Redesigning a Minibinder for an Acidilobus DUF424 Protein

The surface that this binder covers on its target, a DUF424 domain-containing protein from Acidilobus, consists largely of beta strands bordered by loops and a stretch of helix. It offers aliphatic and aromatic side chains for packing, along with backbone groups for hydrogen bonding. The 78-residue minibinder meets it with its second and third helices and the loop between them.

The target sequence is: MGSKLVYNIIRSESGTVLAVADAELLNRRFTREDGAVLEVNEEFFGDKVGDENDVLRHFDEADMIVLVGKRSVELAARLGLVAPGSEIVVGGVPYVQIFKSLMLG

The starting binder sequence is: MSLKEKVLGDPKLLEFFFIQMEFLFKTMKNVDLEDPDSIIPEGLAKTLFAKKGLDTNSPEFKILFKKLIKMFIERRKQ

A model of the two together, with the target as the first chain:
């Protein structure tokens, strides 16, 4: 089931955050040479399981989208949402934060 | 208006910056917020501020970013 994603929709007064990760990464930790550690916490990512279409249905309502993993980040990249140089890579795992509905002025 | 005035005078933009840093801090450990060679927090902030049409490639941005990080750190201590 390498095609499955895990996701969570976190709603607050400050806005809505959609957190998405490749399902196989859930509850794993990755380390880069400088000691930075990426934790794919179930608390933030593990609420729901779905395919790409399930996740995409929530993209428009989110103010910020956090994506972890090659498949998750590639989903957003195919939509033109990933700015060049915005990827953070930890232990071979890409991490991106995207602001979707930030006010334009 | 200067870059500093545009950002510090925009409470909603400031709150998005703080949310961005909170999520970074909660999902990434051992990130040195004061290391000038660490690009993780600065790189994320550039994506936010560029979305608002602000010039993130200037020395003025780098100075502002360091101020914003100090504000974030102080906010967390309270």
């Amino acid at each position: 089931m390498g095609s499955k994603l895990v996701y969570n929709i976190i709603r607050s007064e400050s806005g809505t955050v959609l957190a998405v990760a490749d399902a196989e990464l859930l509850n794993r930790r990755f380390t880069r040479e400088d000691g930075a550690v990426l934790e794919v916490n179930e608390e933030f990512f593990g609420d729901k399981v779905g395919d790409e279409n399930d996740v995409l249905r929530h993209f428009d309502e989110a103010d910020m989208i956090v994506l972890v993993g090659k498949r998750s980040v590639e989903l957003a990249a195919r939509l033109g949402l990933v700015a060049p140089g915005s990827e953070i890579v930890v232990g071979g795992v890409p991490y991106v934060q995207i602001f979707k509905s930030l006010m334009l002025g | 208006m200067s870059l500093k005035e545009k950002v510090l005078g925009d409470p909603k933009l400031l709150e998005f910056f703080f949310i961005q840093m909170e999520f970074l801090f909660k999902t990434m450990k051992n990130v040195d917020l004061e290391d000038p060679d660490s690009i993780i927090p600065e790189g994320l902030a550039k994506t936010l501020f560029a979305k608002k049409g602000l010039d993130t490639n200037s020395p003025e941005f780098k100075i502002l970013f360091k101020k914003l990080i100090k504000m974030f750190i102080e906010r967390r201590k309270q």

However plausible, the structures and binding effects described here are computed predictions, not measurements. Each candidate carries one or two replacements in the binder and is compared with the best design so far, called the baseline.

It would seem that changing phenylalanine 16 to isoleucine leaves predicted affinity about where it was. In the second helix, Phe16 rests against the target's Asp63, Phe99 and Leu102, while the smaller isoleucine reaches only Phe99. The ring's extra contacts apparently add little. The starting design remains the baseline.

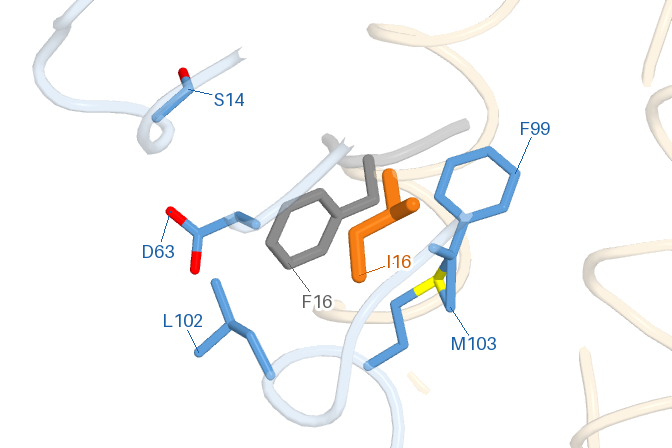
Phenylalanine 16 to isoleucine, with the old side chain in gray, the new one in orange, and target residues including Asp63, Phe99 and Leu102 in blue. These views use one predicted model apiece and draw its polar contacts as dashes; the text counts only contacts that most of the models share.

Our calculations indicate that changing aspartate 37 to asparagine and isoleucine 39 to glutamate favors complex formation. Loop position 37 has no lasting contact with the target in either form. In the third helix, Ile39 has none either, but the binder's new Glu39 forms a salt bridge with the target's Arg32. Meanwhile, the binder's Ile19 loses touch with target Ser14. The charge pair is a plausible source of the gain, though the replacements are not tested separately. Both enter the baseline.

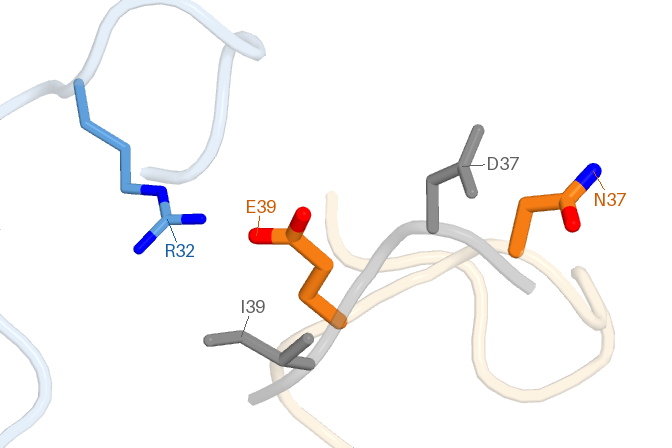
Isoleucine 39 to glutamate and aspartate 37 to asparagine, shown with target Arg32.

The bottom line on phenylalanine 16 to alanine with leucine 24 to methionine is improved predicted binding. Ala16 keeps contact with the target's Phe99 but gives up Asp63, Ser101 and Leu102, and the binder's Glu15 loses a hydrogen bond to target Ser14. Farther along the second helix, Met24 only grazes the target's Tyr95 and Gln97, as leucine does. These contacts do not explain the gain. Both replacements are carried forward.

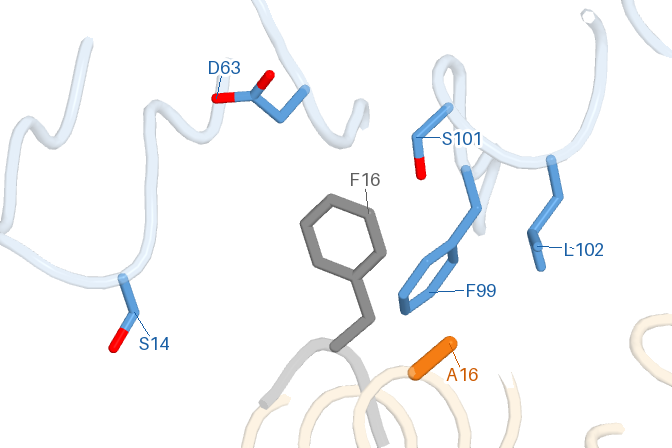
Phenylalanine 16 to alanine, shown with target Asp63, Phe99, Ser101 and Leu102.

With phenylalanine 23 changed to tyrosine and threonine 27 to arginine, the binder is predicted to fall far below the baseline. Both sites lie in the second helix. Tyr23 meets the same target residues as phenylalanine, Val17, Phe44 and Met64, but brings a hydroxyl into this nonpolar group. Thr27 nestles against the target's Phe44, Phe45 and Tyr95 and hydrogen bonds to Tyr95; arginine keeps those neighbors but loses that bond. The binder's Gln20 and Lys26 also lose hydrogen bonds. A long, charged side chain may fit poorly among these rings, although either replacement could be responsible. Neither is kept.

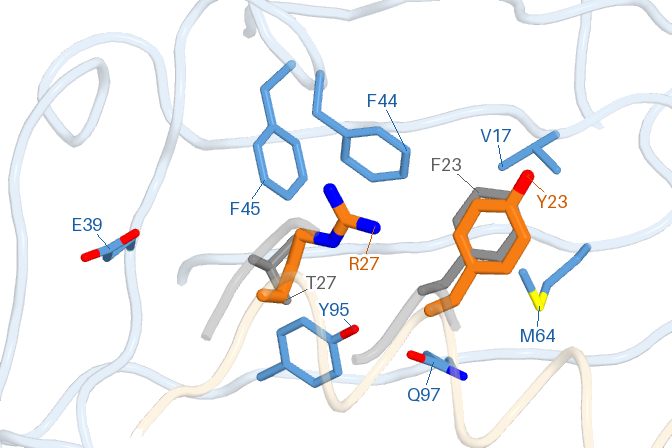
Threonine 27 to arginine and phenylalanine 23 to tyrosine, shown with target Val17, Phe44, Phe45, Met64 and Tyr95.

When you change the binder's glutamate 39 to tyrosine and lysine 51 to alanine, predicted affinity holds. Tyr39 gives up the salt bridge, instead lying against the target's Arg32 and Ile88 and hydrogen bonding to the backbone of Val89. One set of interactions may simply compensate for the other. Position 51, later in the third helix, makes no persistent contact here as either lysine or alanine. The baseline stands.

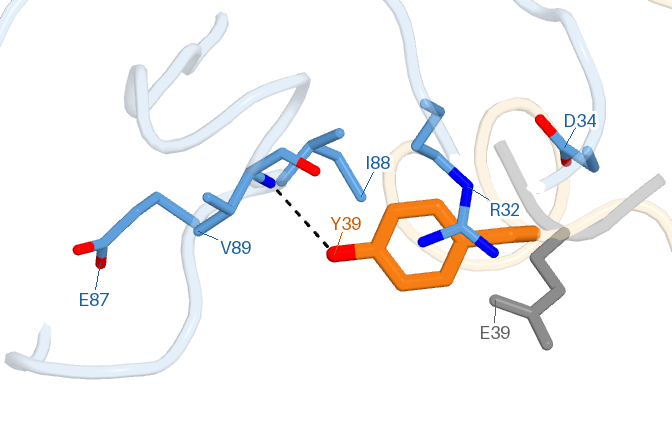
Binder glutamate 39 to tyrosine, shown with target Arg32, Ile88 and Val89.

Two replacements are made in the binder: methionine 24 to isoleucine and threonine 27 to phenylalanine. The predicted outcome for binding is a steep decline. Ile24 remains marginal, just brushing the target's Gln97. Phe27 keeps threonine's aromatic neighbors and also reaches target Val66, but cannot supply the hydrogen bond to Tyr95. Once again the binder's Gln20 and Lys26 lose hydrogen bonds, suggesting that bulk at position 27 disturbs the seating of the helix, though Ile24 may contribute. The candidate is set aside.

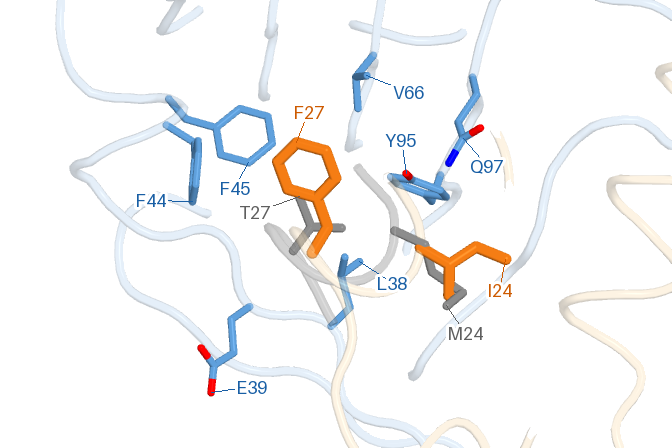
Threonine 27 to phenylalanine and methionine 24 to isoleucine, shown with target Phe44, Phe45, Val66, Tyr95 and Gln97.

It would seem that changing leucine 44 to glutamate leaves computed affinity much lower. From the third helix, Leu44 presses against the target's Ile88, Tyr95 and Gln97. Glutamate still touches Ile88 and gains a salt bridge to Arg32 and a hydrogen bond to Tyr95, while the binder's Gln20 loses its backbone hydrogen bond with target Gln97. The likely lesson is that new polar interactions need not repay the cost of drawing a carboxylate out of water into a site suited to leucine. Leu44 stays.

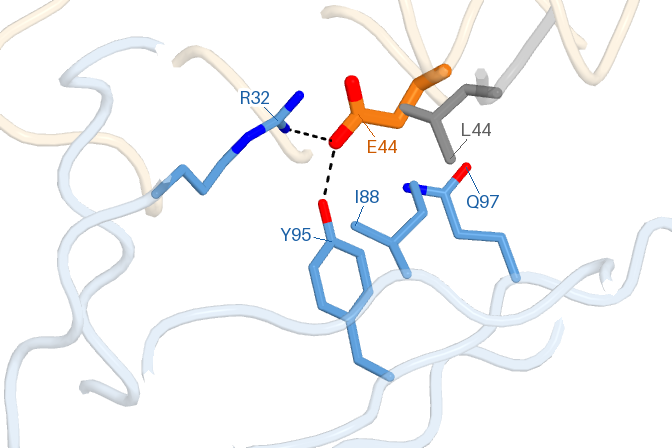
Leucine 44 to glutamate, shown with target Arg32, Ile88, Tyr95 and Gln97.

Our calculations indicate that changing glycine 43 to isoleucine favors association with the target. Lacking a side chain, Gly43 scarcely reaches the target's Ile88, whereas isoleucine fits against both Ile88 and Ser86. The gain comes despite lost contacts between binder Gln20 and target Gln97. It may reflect added nonpolar packing, or a steadier third helix once the flexible glycine is gone. Ile43 joins the baseline.

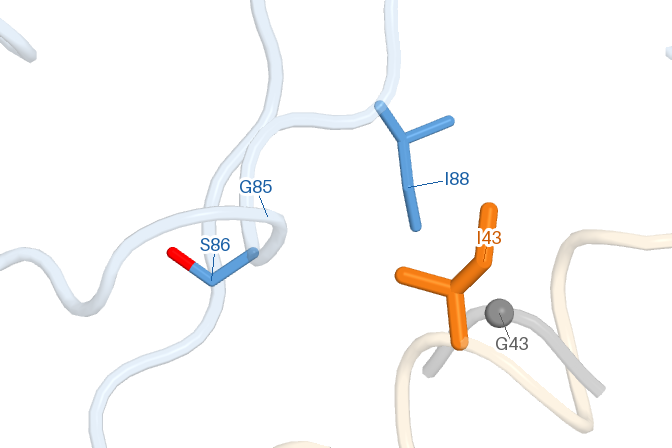
Glycine 43 to isoleucine, shown with target Gly85, Ser86 and Ile88.

The verdict on lysine 12 to glutamate with leucine 44 to threonine is poorer predicted binding. Position 12, in the second helix, only skims the end of the target chain in either form. Thr44 retains contact with the target's Gln97 but no longer reaches Ile88, and the binder's Thr27 loses both its packing and its hydrogen bond with target Tyr95. A shorter, more polar residue probably fills leucine's place less well, although the charge reversal may also matter. Neither replacement is adopted.

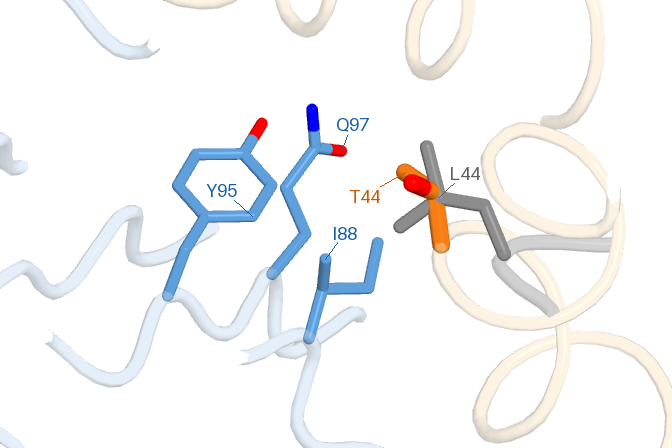
Leucine 44 to threonine, shown with target Ile88, Tyr95 and Gln97.

With valine 31 changed to leucine and leucine 44 to serine, the modelled binder underperforms the baseline by a wide margin. Either residue at loop position 31 makes only glancing contact with the target's Ala36. Ser44 hydrogen bonds to target Gln97 but forfeits leucine's packing against Ile88 and Gln97. Taken with the glutamate and threonine candidates, this points to a need for hydrophobic bulk at position 44. The baseline is unchanged.

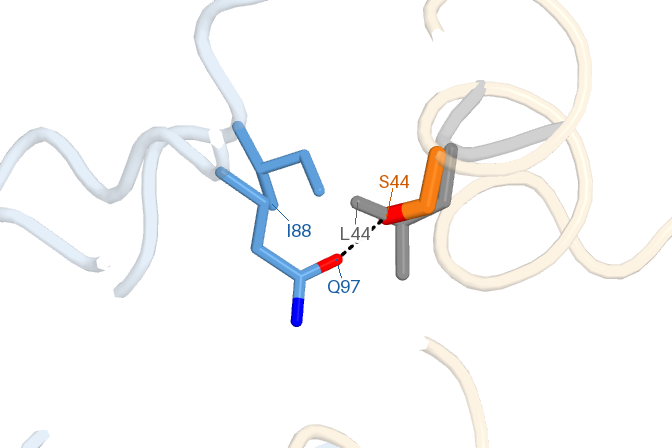
Leucine 44 to serine, shown with target Ile88 and Gln97.

When you change lysine 29 to tyrosine and threonine 47 to tryptophan, predicted affinity falls. In the binder's loop, Lys29 pairs its backbone with the target's Val37 and forms a salt bridge with the target's Glu39. Tyrosine preserves the backbone bond but exchanges the salt bridge for contact with Val37 and a hydrogen bond to target Arg29. In the third helix, Thr47 touches target Ser86, while tryptophan spreads across the loop from Ala83 to Ser86 and bonds to the backbone of Gly85. Broader contact evidently guarantees no gain, and the contacts do not settle which replacement is costly. Both are dropped.

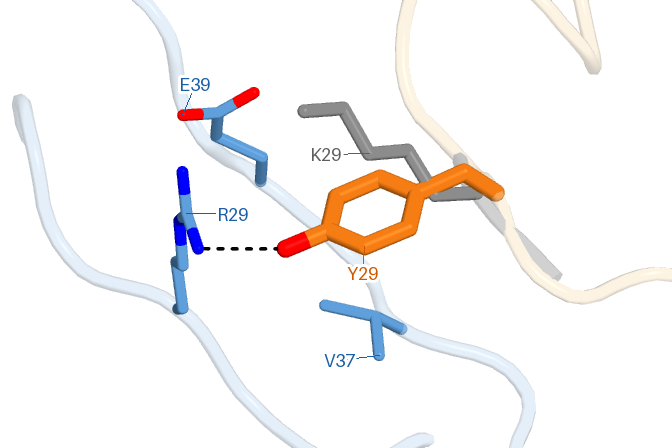
Lysine 29 to tyrosine, shown with target Arg29, Val37 and Glu39.

A replacement is made in the third helix: isoleucine 40 to valine. The predicted outcome for binding is essentially no change. Shorter by one carbon, valine keeps contact with the target's Ile88 but loses Arg32. Nearby, the binder picks up contacts with target Asp34, Ala36 and Val37, which may offset the loss. The baseline retains Ile40.

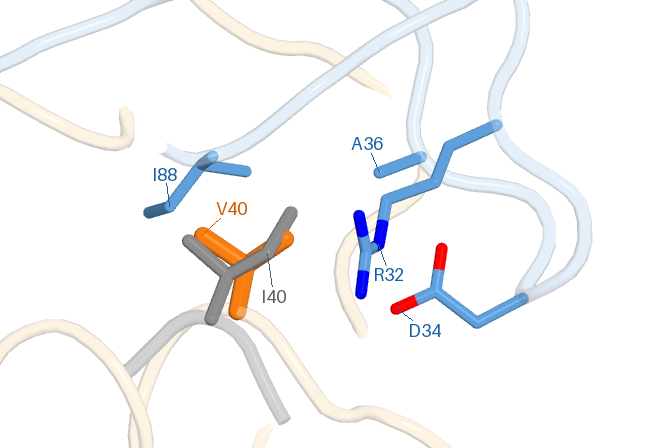
Isoleucine 40 to valine, shown with target Arg32, Asp34, Ala36 and Ile88.

It would seem that changing the binder's lysine 29 to phenylalanine and glutamate 39 to asparagine leaves expected affinity much as it was. Phe29 maintains the backbone bond to the target's Val37 and lies against target Val37 and Glu39, while Asn39 hydrogen bonds to target Arg32. Each position loses a salt bridge, so these charge pairs appear replaceable by other interactions. This also cautions against blaming the Tyr29 candidate's decline on its lost salt bridge alone. The baseline stays as it is.

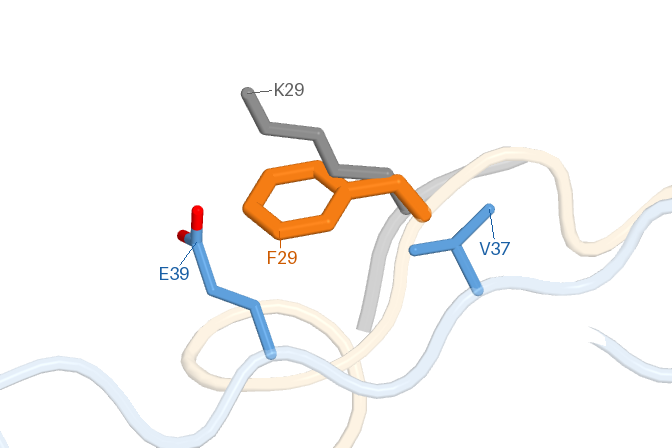
Lysine 29 to phenylalanine, shown with target Val37 and Glu39.

Our calculations indicate that changing alanine 16 to isoleucine and isoleucine 43 to serine is roughly neutral toward complex formation. Ile16 adds the target's Leu102 to the existing contact with Phe99, whereas Ser43 loses target Ser86 and hardly reaches Ile88. A gain on one helix may cancel a loss on the other, or both positions may simply be tolerant. Ala16 and Ile43 remain.

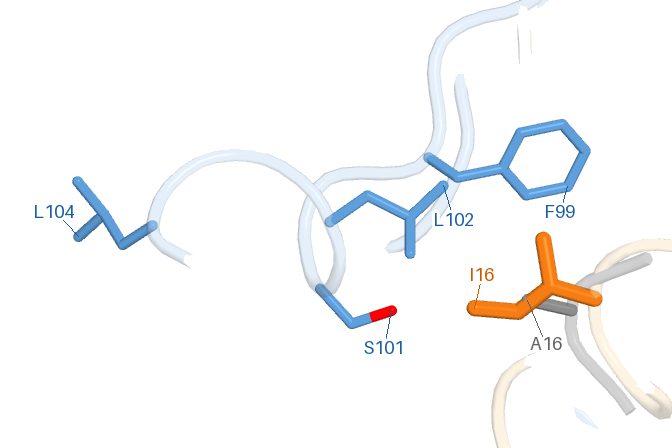
Alanine 16 to isoleucine, shown with target Phe99, Ser101, Leu102 and Leu104.

The bottom line on phenylalanine 23 to leucine is stronger predicted binding. Leucine preserves the contacts with the target's Val17, Phe44 and Met64 and adds Phe99, although the binder's Asn30 loses a hydrogen bond to the backbone of target Gly35. This hydrophobic patch apparently needs no aromatic partner, and a branched aliphatic side chain may follow its shape better than a flat ring. Leu23 enters the baseline.

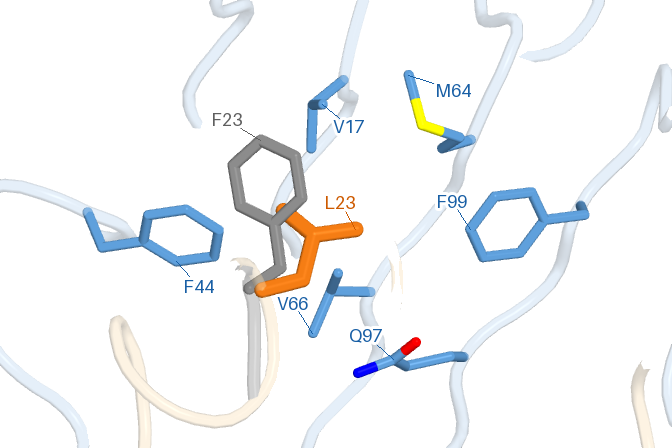
Phenylalanine 23 to leucine, shown with target Val17, Phe44, Met64 and Phe99.

With methionine 24 changed to alanine, the binder is predicted to bind less well than the baseline. Both residues merely brush the target's Tyr95 and Gln97, so direct contacts do not account for the decline. The binder's Gln20 does lose its packing against target Phe99, hinting that methionine helps to position neighboring residues. Met24 is retained.

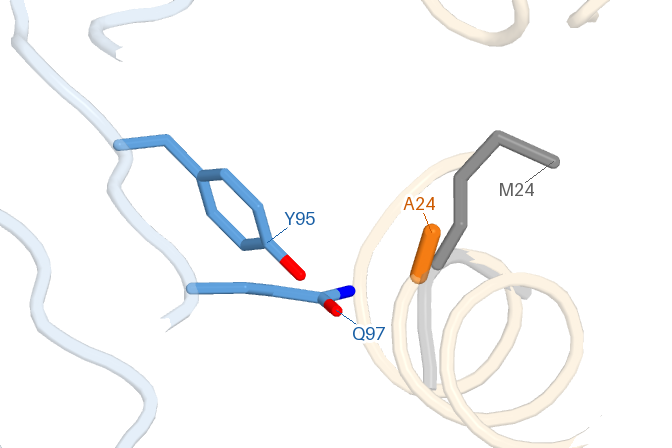
Methionine 24 to alanine, shown with target Tyr95 and Gln97.

When you change threonine 27 to lysine and lysine 51 to phenylalanine, predicted affinity falls sharply. Lys27 keeps threonine's partners, extends to the target's Leu38 and Val66, and adds a hydrogen bond to Gln97. Lys51, which in this baseline hydrogen bonds to the backbone of target Phe99, gives way to a ring that rests against that residue. Since the bond to target Tyr95 survives, its loss cannot explain every decline involving position 27. Excess size, compounded here by a charge in largely nonpolar surroundings, is a more consistent inference, though Phe51 may share the blame. Neither replacement is kept.

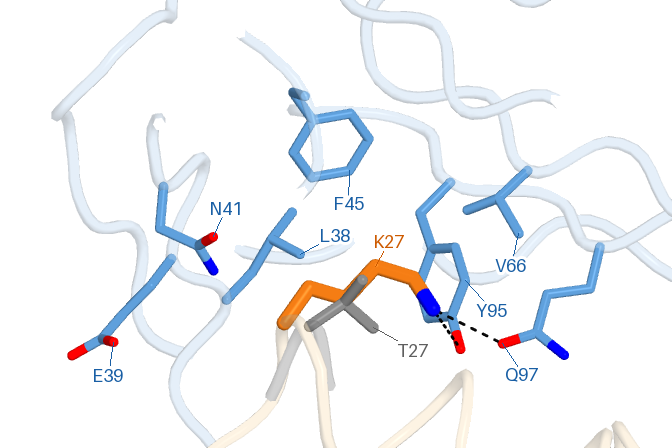
Threonine 27 to lysine, shown with target Leu38, Phe45, Val66, Tyr95 and Gln97.

The best design overall is the candidate that introduces Leu23, which also carries Ala16, Met24, Asn37, Glu39 and Ile43. It is predicted to bind far better than the starting design, and its interface is modelled with confidence.

Its sequence is: MSLKEKVLGDPKLLEAFFIQMELMFKTMKNVDLEDPNSEIPEILAKTLFAKKGLDTNSPEFKILFKKLIKMFIERRKQ

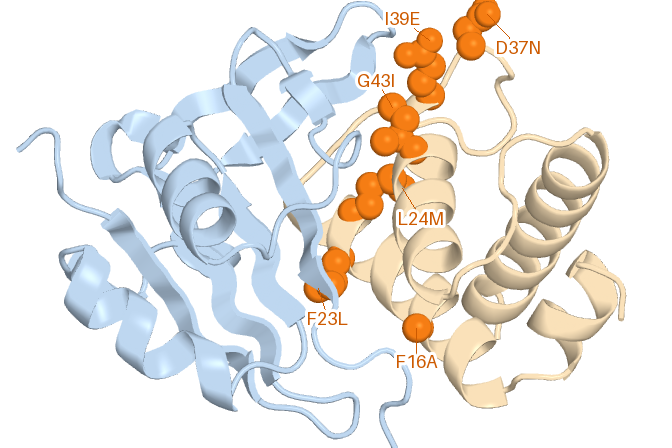
The whole final complex, with the target in pale blue, the binder in pale orange, and side chains that differ from the start as orange spheres.

Against this target, the predictions favor closely fitted nonpolar side chains on both helices, joined by a segment in which binder residues 27 and 29 pair their backbones with the target strand at Glu39 and Val37. On the second helix, they favor leucine at 23 for the hydrophobic patch and the compact threonine at 27 among the target's rings, with Gln20 lying by target Gln97 and Phe99. Methionine is preferred to alanine at 24 despite its slight contact, while alanine suffices at 16.

On the third helix, the predictions favor leucine at 44 and isoleucine over glycine at 43, gathered with isoleucine or valine at 40 around the target's Ile88. Binder position 39 can engage target Arg32 through glutamate, with tyrosine and asparagine tolerated in the combinations tried. The choices to avoid are polar or charged residues at 44 and, on the evidence of paired replacements, long or bulky ones at 27, even when they appear to add contacts.